# Reading a nanobody interface, edit by edit

A histidine sat in one of the target's loops, carrying a ring that can donate a hydrogen bond, accept one or lie flat against a neighbour. The target was the C-terminal part of a transcriptional regulatory protein from Eubacteriales, and the binder was a nanobody (VHH).

Target sequence: MNPIINRKQDILYKDLAVDLTAHRVSRAGHELLLTPREFALLAVLVTHCDTALSRSQLLEAAWGYAFIGESRTVDVHINRLRRKLGLQNDIQTVYKVGYRLNSAN

Starting nanobody: QLQLVESGGGLVQPGGSLRLSCEASGFAVSEAISYWYRQAPGKQRELVAFILARGSTGYADSVKGRFTISRDNAKNTVYLQMNSLRPEDTAIYYCVTLPTIGGSFNIYWGKGTPVTVSS

Structure prediction before any mutation:
Amino acid sequence: MNPIINRKQDILYKDLAVDLTAHRVSRAGHELLLTPREFALLAVLVTHCDTALSRSQLLEAAWGYAFIGESRTVDVHINRLRRKLGLQNDIQTVYKVGYRLNSAN
Amino acid sequence: QLQLVESGGGLVQPGGSLRLSCEASGFAVSEAISYWYRQAPGKQRELVAFILARGSTGYADSVKGRFTISRDNAKNTVYLQMNSLRPEDTAIYYCVTLPTIGGSFNIYWGKGTPVTVSS
Repeated sequence: MNPIINRKQDILYKDLAVDLTAHRVSRAGHELLLTPREFALLAVLVTHCDTALSRSQLLEAAWGYAFIGESRTVDVHINRLRRKLGLQNDIQTVYKVGYRLNSAN
Repeated sequence: QLQLVESGGGLVQPGGSLRLSCEASGFAVSEAISYWYRQAPGKQRELVAFILARGSTGYADSVKGRFTISRDNAKNTVYLQMNSLRPEDTAIYYCVTLPTIGGSFNIYWGKGTPVTVSS
């Protein structure tokens, strides 16, 4: 049995192509510009689609397990992703839990 | 090089149990996000469970209470204990990892291990 490793993995979310290797997101072939932390948060959301993540889980996953910071930073970056990527109806605030990226129909 | 090797899949009757293993090399599982995904034929891949670097876990609603993700840092291995298996759990199960070393977000997929739940 041979292990299978190191495949380039693009994740498609609706009309967004998320290139985890190049750290790029595009729509219809046009790159949408994100900061490194905005991209890291997007990467976490698309790899956890349909699963709510708490603010502390998002902070750890996107900023790193050693990062010491406020959970409000997550809220700011969620709002930036919603605006920059047009995901206002896709990134759901889940009452008393955190945030969830809902799957495409 | 970064490698993921899954094992533990097979054929099992409904109500049975399996334990999947994913041995990692090239990075420490304690410094990565690890996932189990599954894909049934003709279906989209779906997240089953995850474990964060500090050990926080989460599960898809369809497996909550039946499946447990865990890891052994000394063996650099991630596990999925699957109990009370149902025919709808039939799928290829993939170990997936997102090492965050050096700020890189390269996602890696294992080869997959098939699980069949059938009488």

Residues are numbered sequentially along each chain, without an antibody numbering scheme. Every structure and every verdict on binding here was computed, not measured. Each mutant was built on the current lead, initially the starting nanobody, and compared with it.

## 1. Gly103→Ala

Gly103→Ala, in the binder's CDR3, was predicted to leave binding about the same. Alanine adds a methyl group and restricts the backbone, but neither the starting nanobody nor this mutant could be placed reliably on the target, so their contacts could not be compared. Glycine stayed.

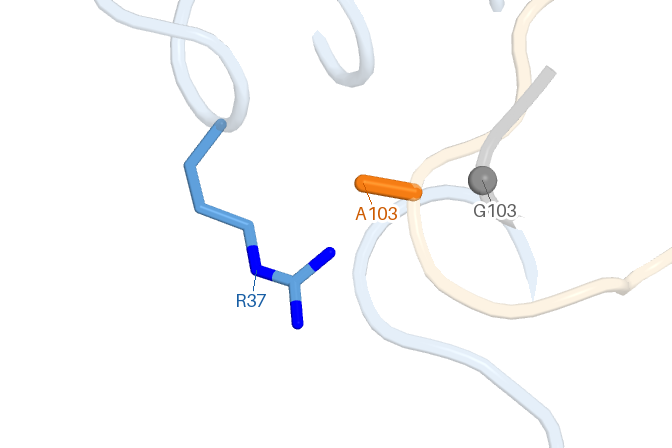
Gly103→Ala, with the old residue in gray, the new one in orange and target Arg37 in blue. The close-ups each come from a single predicted structure, whose polar contacts are dashed; the description keeps to bonds found in a majority of the models.

## 2. Ile33→Val

In CDR1, Ile33→Val was predicted to weaken binding. Valine keeps isoleucine's branching but is one carbon smaller. It may have offered too little nonpolar surface, although both poses were too uncertain to confirm this, and isoleucine was retained.

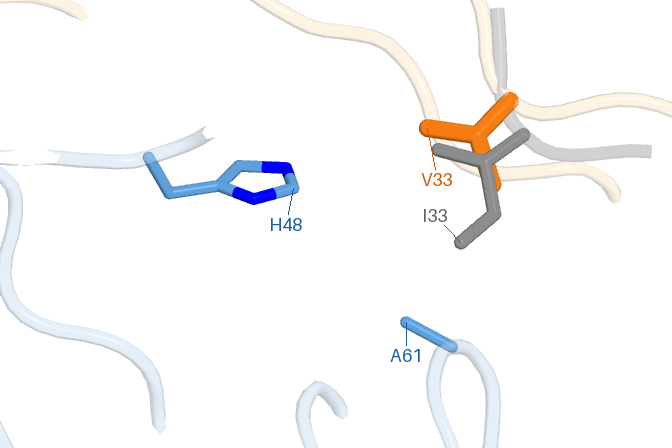
Ile33→Val, shown with target His48 and Ala61.

## 3. Phe105→Asn

Weaker binding was predicted for Phe105→Asn in CDR3. The edit exchanged a large hydrophobic ring for a small polar amide, which is costly to bury without a hydrogen-bond partner. With no dependable pose for either version, that explanation remained a guess, and the edit was dropped.

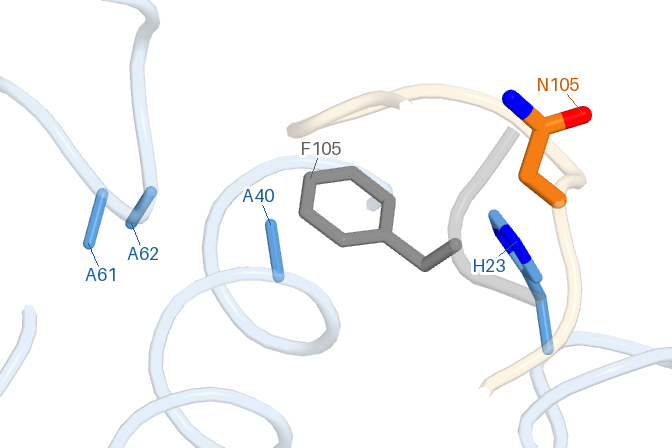
Phe105→Asn, with target His23, Ala40, Ala61 and Ala62.

## 4. Phe50→Met

The CDR2 edit Phe50→Met was predicted to weaken binding. Methionine is hydrophobic too, but its flexible chain lacks a broad, rigid face. The models settled on no trustworthy placement, so the result only suggested that shape mattered here. The current lead was unchanged.

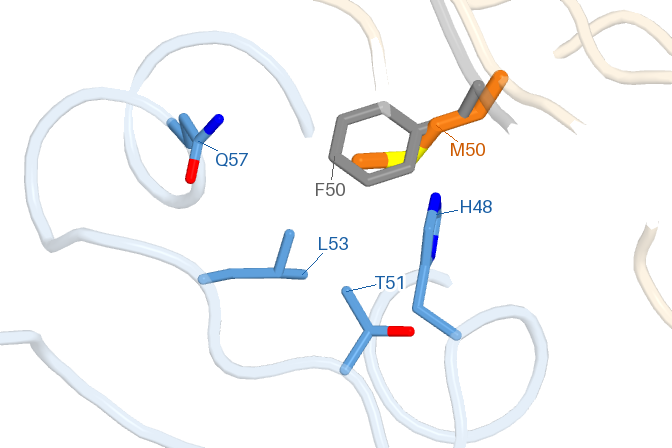
Phe50→Met, with target His48, Thr51, Leu53 and Gln57.

## 5. Phe50→Tyr

Phe50→Tyr weakened predicted binding and was set aside. Tyrosine preserves the ring and adds a hydroxyl, which needs both room and a polar partner. Either might have been missing, but the uncertain poses could not show it.

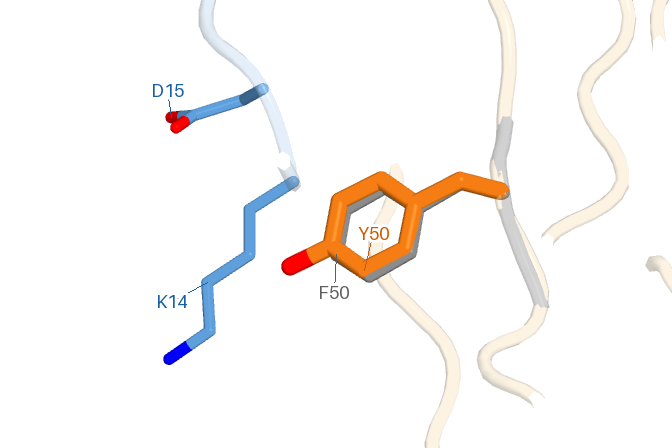
Phe50→Tyr, with the old binder laid onto the new pose and target Lys14 and Asp15 drawn.

## 6. Glu31→Thr

Predicted binding hardly moved with Glu31→Thr in CDR1. The edit shortened the side chain and removed a negative charge, and the nanobody's position on the target remained unresolved. Glutamate stayed in the current lead.

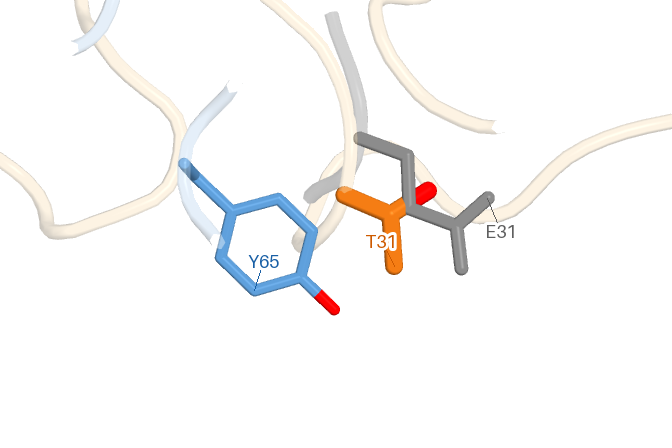
Glu31→Thr, shown with target Tyr65.

## 7. Phe50→Ile

Phe50→Ile was predicted to weaken binding and was not kept. No reliable contacts were available before or after the edit. Taken with the methionine mutant, this branched, nonpolar replacement suggested that hydrophobicity alone could not stand in for the phenyl ring.

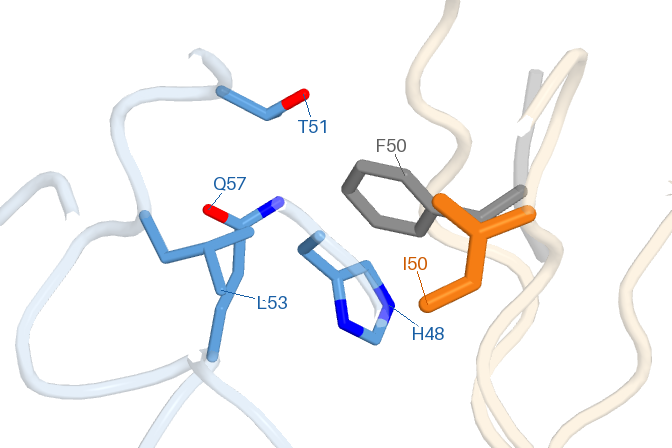
Phe50→Ile, with target His48, Thr51, Leu53 and Gln57.

## 8. Ile107→Leu

Ile107→Leu, in CDR3, was predicted to strengthen binding. Whereas the isoleucine version had no well-defined placement, the mutant did, with Leu107 resting against target Leu20 in a loop and target Thr47 in a helix.

The two side chains contain the same atoms, but isoleucine branches next to the backbone and leucine one carbon farther out. That shape may have fitted the nonpolar patch better, or let CDR3 adopt a more suitable conformation. This mutant became the current lead.

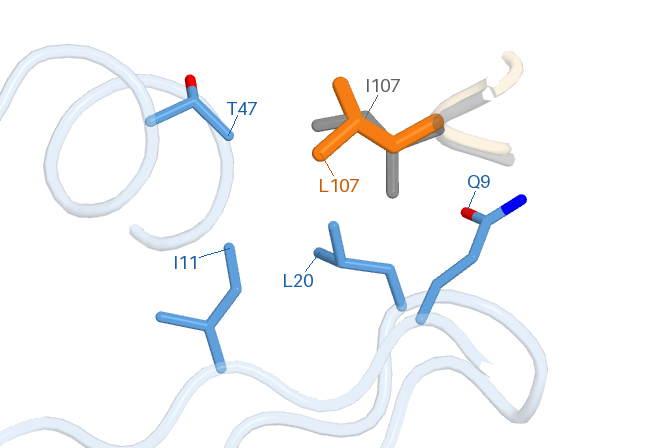
Ile107→Leu, with target Gln9, Ile11, Leu20 and Thr47.

## 9. Tyr35→His

The CDR1 edit Tyr35→His was predicted to strengthen binding greatly. Tyrosine had hydrogen-bonded to target Thr47 and lain against both Thr47 and His48. Histidine kept the packing with target His48 and hydrogen-bonded to that residue instead, leaving Thr47. Elsewhere, binder Ile33 lost its packing against His48.

The gain therefore came despite lost contacts. One plausible reading is that the shorter ring put a polar atom at a better distance from the target histidine and let the surrounding surfaces settle together. His35 joined Leu107 in the current lead.

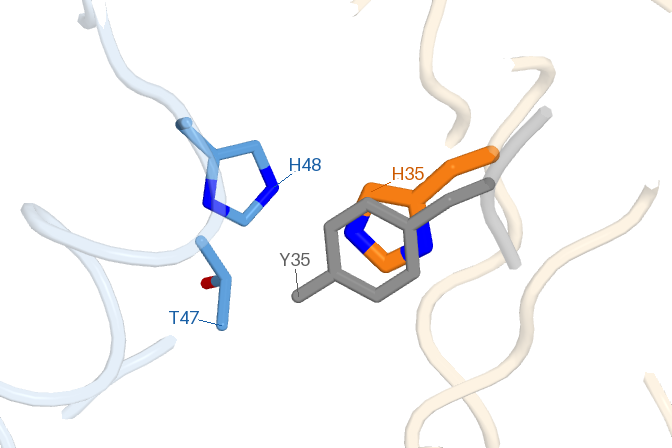
Tyr35→His, shown with target Thr47 and His48.

## 10. Arg54→Ser

Arg54→Ser, in CDR2, made no appreciable difference to predicted binding. Arginine had leaned on target Glu60 and Tyr65 and hydrogen-bonded to the backbone of Tyr65. Serine lost that bond and the Glu60 packing, but still touched Tyr65 and gained a side-chain hydrogen bond to Glu60.

Both versions also bonded to Glu60 through their own backbone. This shared contact, together with the trade of one polar interaction for another, may explain the even result. Arginine was retained.

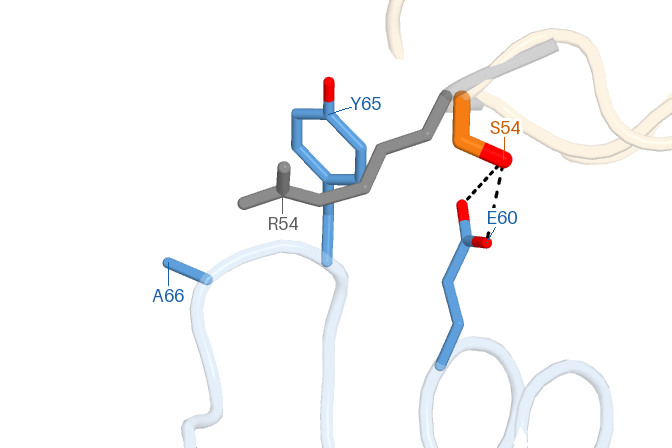
Arg54→Ser, with target Glu60, Tyr65 and Ala66.

## 11. Ser56→Leu

Much weaker binding was predicted for Ser56→Leu in the binder's CDR2. The serine hydroxyl had formed a hydrogen bond with Gln57 on a target helix, whereas leucine could only press against that residue. The edit probably deprived the glutamine's amide of a partner while crowding it with nonpolar bulk. The current lead kept serine.

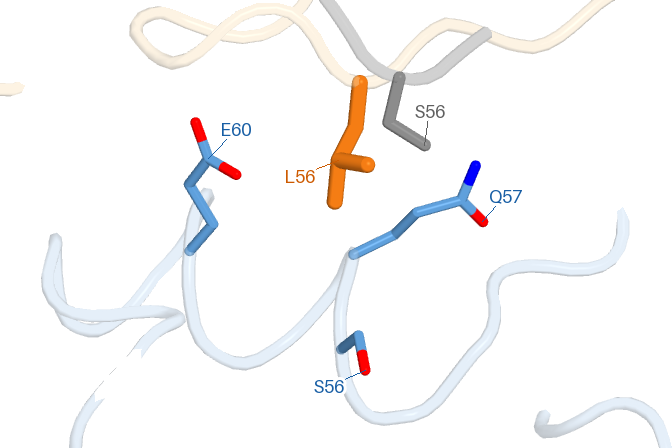
Binder Ser56→Leu, with the target's own Ser56, Gln57 and Glu60.

## 12. Ile33→Val on the current lead

Made this time alongside His35 and Leu107, Ile33→Val was again predicted to weaken binding. Now the contacts could be read: isoleucine sat against target Ala61, while valine lost that contact and merely grazed target His48. Alanine presents only a methyl group, so isoleucine's extra carbon may have been needed to reach it. The edit was discarded.

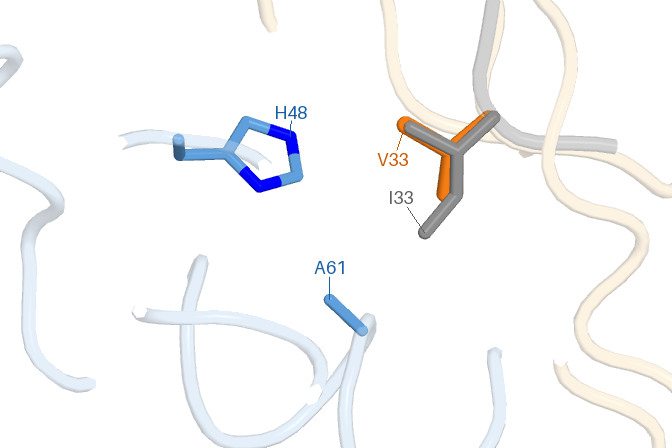
Ile33→Val, drawn with His48 and Ala61 of the target.

## 13. Phe50→Gln

Phe50→Gln was predicted to weaken binding sharply. In the current lead, the phenyl ring lay across target His48, Thr51, Leu53 and Gln57, bridging a loop and a helix. With glutamine, the nanobody could no longer be positioned with confidence. A flexible, polar side chain apparently could not supply the same broad surface, so phenylalanine stayed.

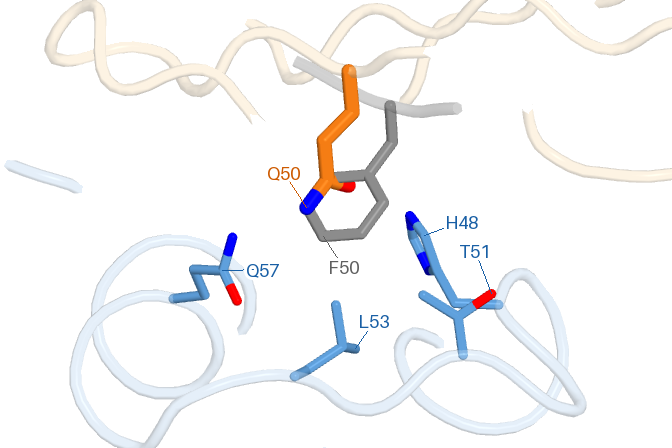
Phe50→Gln, with target His48, Thr51, Leu53 and Gln57.

## 14. Phe50→His

With Phe50→His, predicted binding was far weaker. Phenylalanine's packing across the same target patch again gave way to an uncertain pose, and the edit was not carried forward.

Histidine is flat and aromatic, but smaller and more polar. Since tyrosine, glutamine, methionine and isoleucine had also lost ground, the position seemed to need a side chain that was both aromatic and wholly nonpolar.

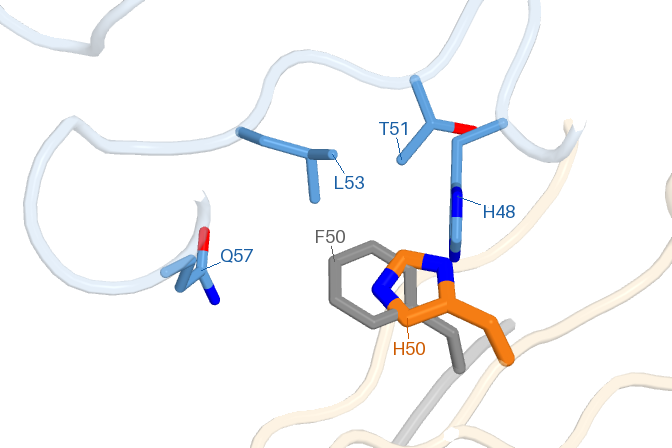
Phe50→His, with target His48, Thr51, Leu53 and Gln57.

## 15. Pro99→Arg

In CDR3, Pro99→Arg was predicted to strengthen binding. Neither residue touched the target consistently, so direct contacts did not explain the gain. Removing proline's backbone constraint might have helped the loop present Phe105 and Leu107, or the added charge might have acted at a distance, but neither idea was tested. Arg99 was carried into the current lead.

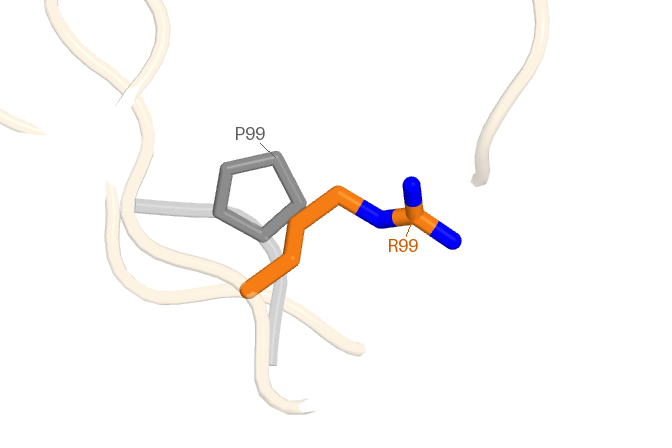
Pro99→Arg, with no target residue near enough to be drawn.

## 16. Thr57→Ser

Thr57→Ser, in the binder's CDR2, was predicted to leave binding essentially unchanged. Both residues hydrogen-bonded to target Gln57 through their backbone, which probably made threonine's extra methyl group dispensable. Threonine remained.

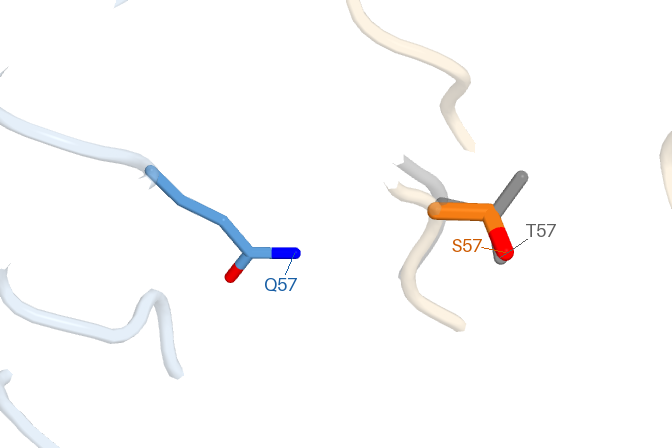
Binder Thr57→Ser, shown with target Gln57.

## The resulting design

The best design overall carried Tyr35→His, Pro99→Arg and Ile107→Leu. It was predicted to bind far more strongly than the starting nanobody, and its interface was modelled with confidence.

Final nanobody: QLQLVESGGGLVQPGGSLRLSCEASGFAVSEAISHWYRQAPGKQRELVAFILARGSTGYADSVKGRFTISRDNAKNTVYLQMNSLRPEDTAIYYCVTLRTIGGSFNLYWGKGTPVTVSS

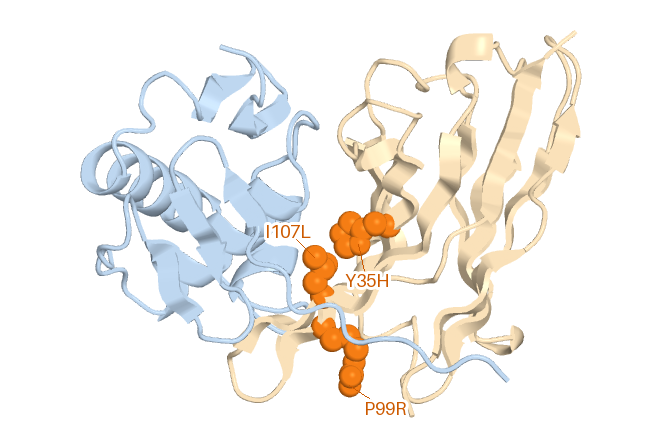
The whole final complex, with the target in pale blue, the binder in pale orange and the side chains that differ from the start as orange spheres.

## What this target wants from a binder

Around target His48, the predictions favored two different rings on the binder: a compact, hydrogen-bonding histidine at position 35 and a nonpolar phenylalanine at 50. The binder's framework also took part, with Leu47 against target His48 and Thr51, Tyr37 bonded to the backbone of target Thr47, and Trp109 against target Arg7. Binder Arg45 lay near the like-charged Arg7, a possible liability that no mutant tested.

Along target Gln57 and Glu60, the models favored a small polar side chain at binder position 56, supported by backbone hydrogen bonds from binder residues 53, 54 and 57. Positions 54 and 57 both tolerated serine. Nearby, binder position 33 appeared to need isoleucine's reach to meet target Ala61.

In CDR3, the preferred contacts were hydrophobic: Leu107 against target Leu20 and Thr47, and Phe105 against target Leu20, Ala40 and Ala43. Arginine was favored over proline at binder position 99, for reasons the contacts left open.

The predictions argued against replacing binder Phe50, shortening Ile33, exchanging Phe105 for a small polar residue, putting nonpolar bulk at 56, or returning to tyrosine at 35 or isoleucine at 107.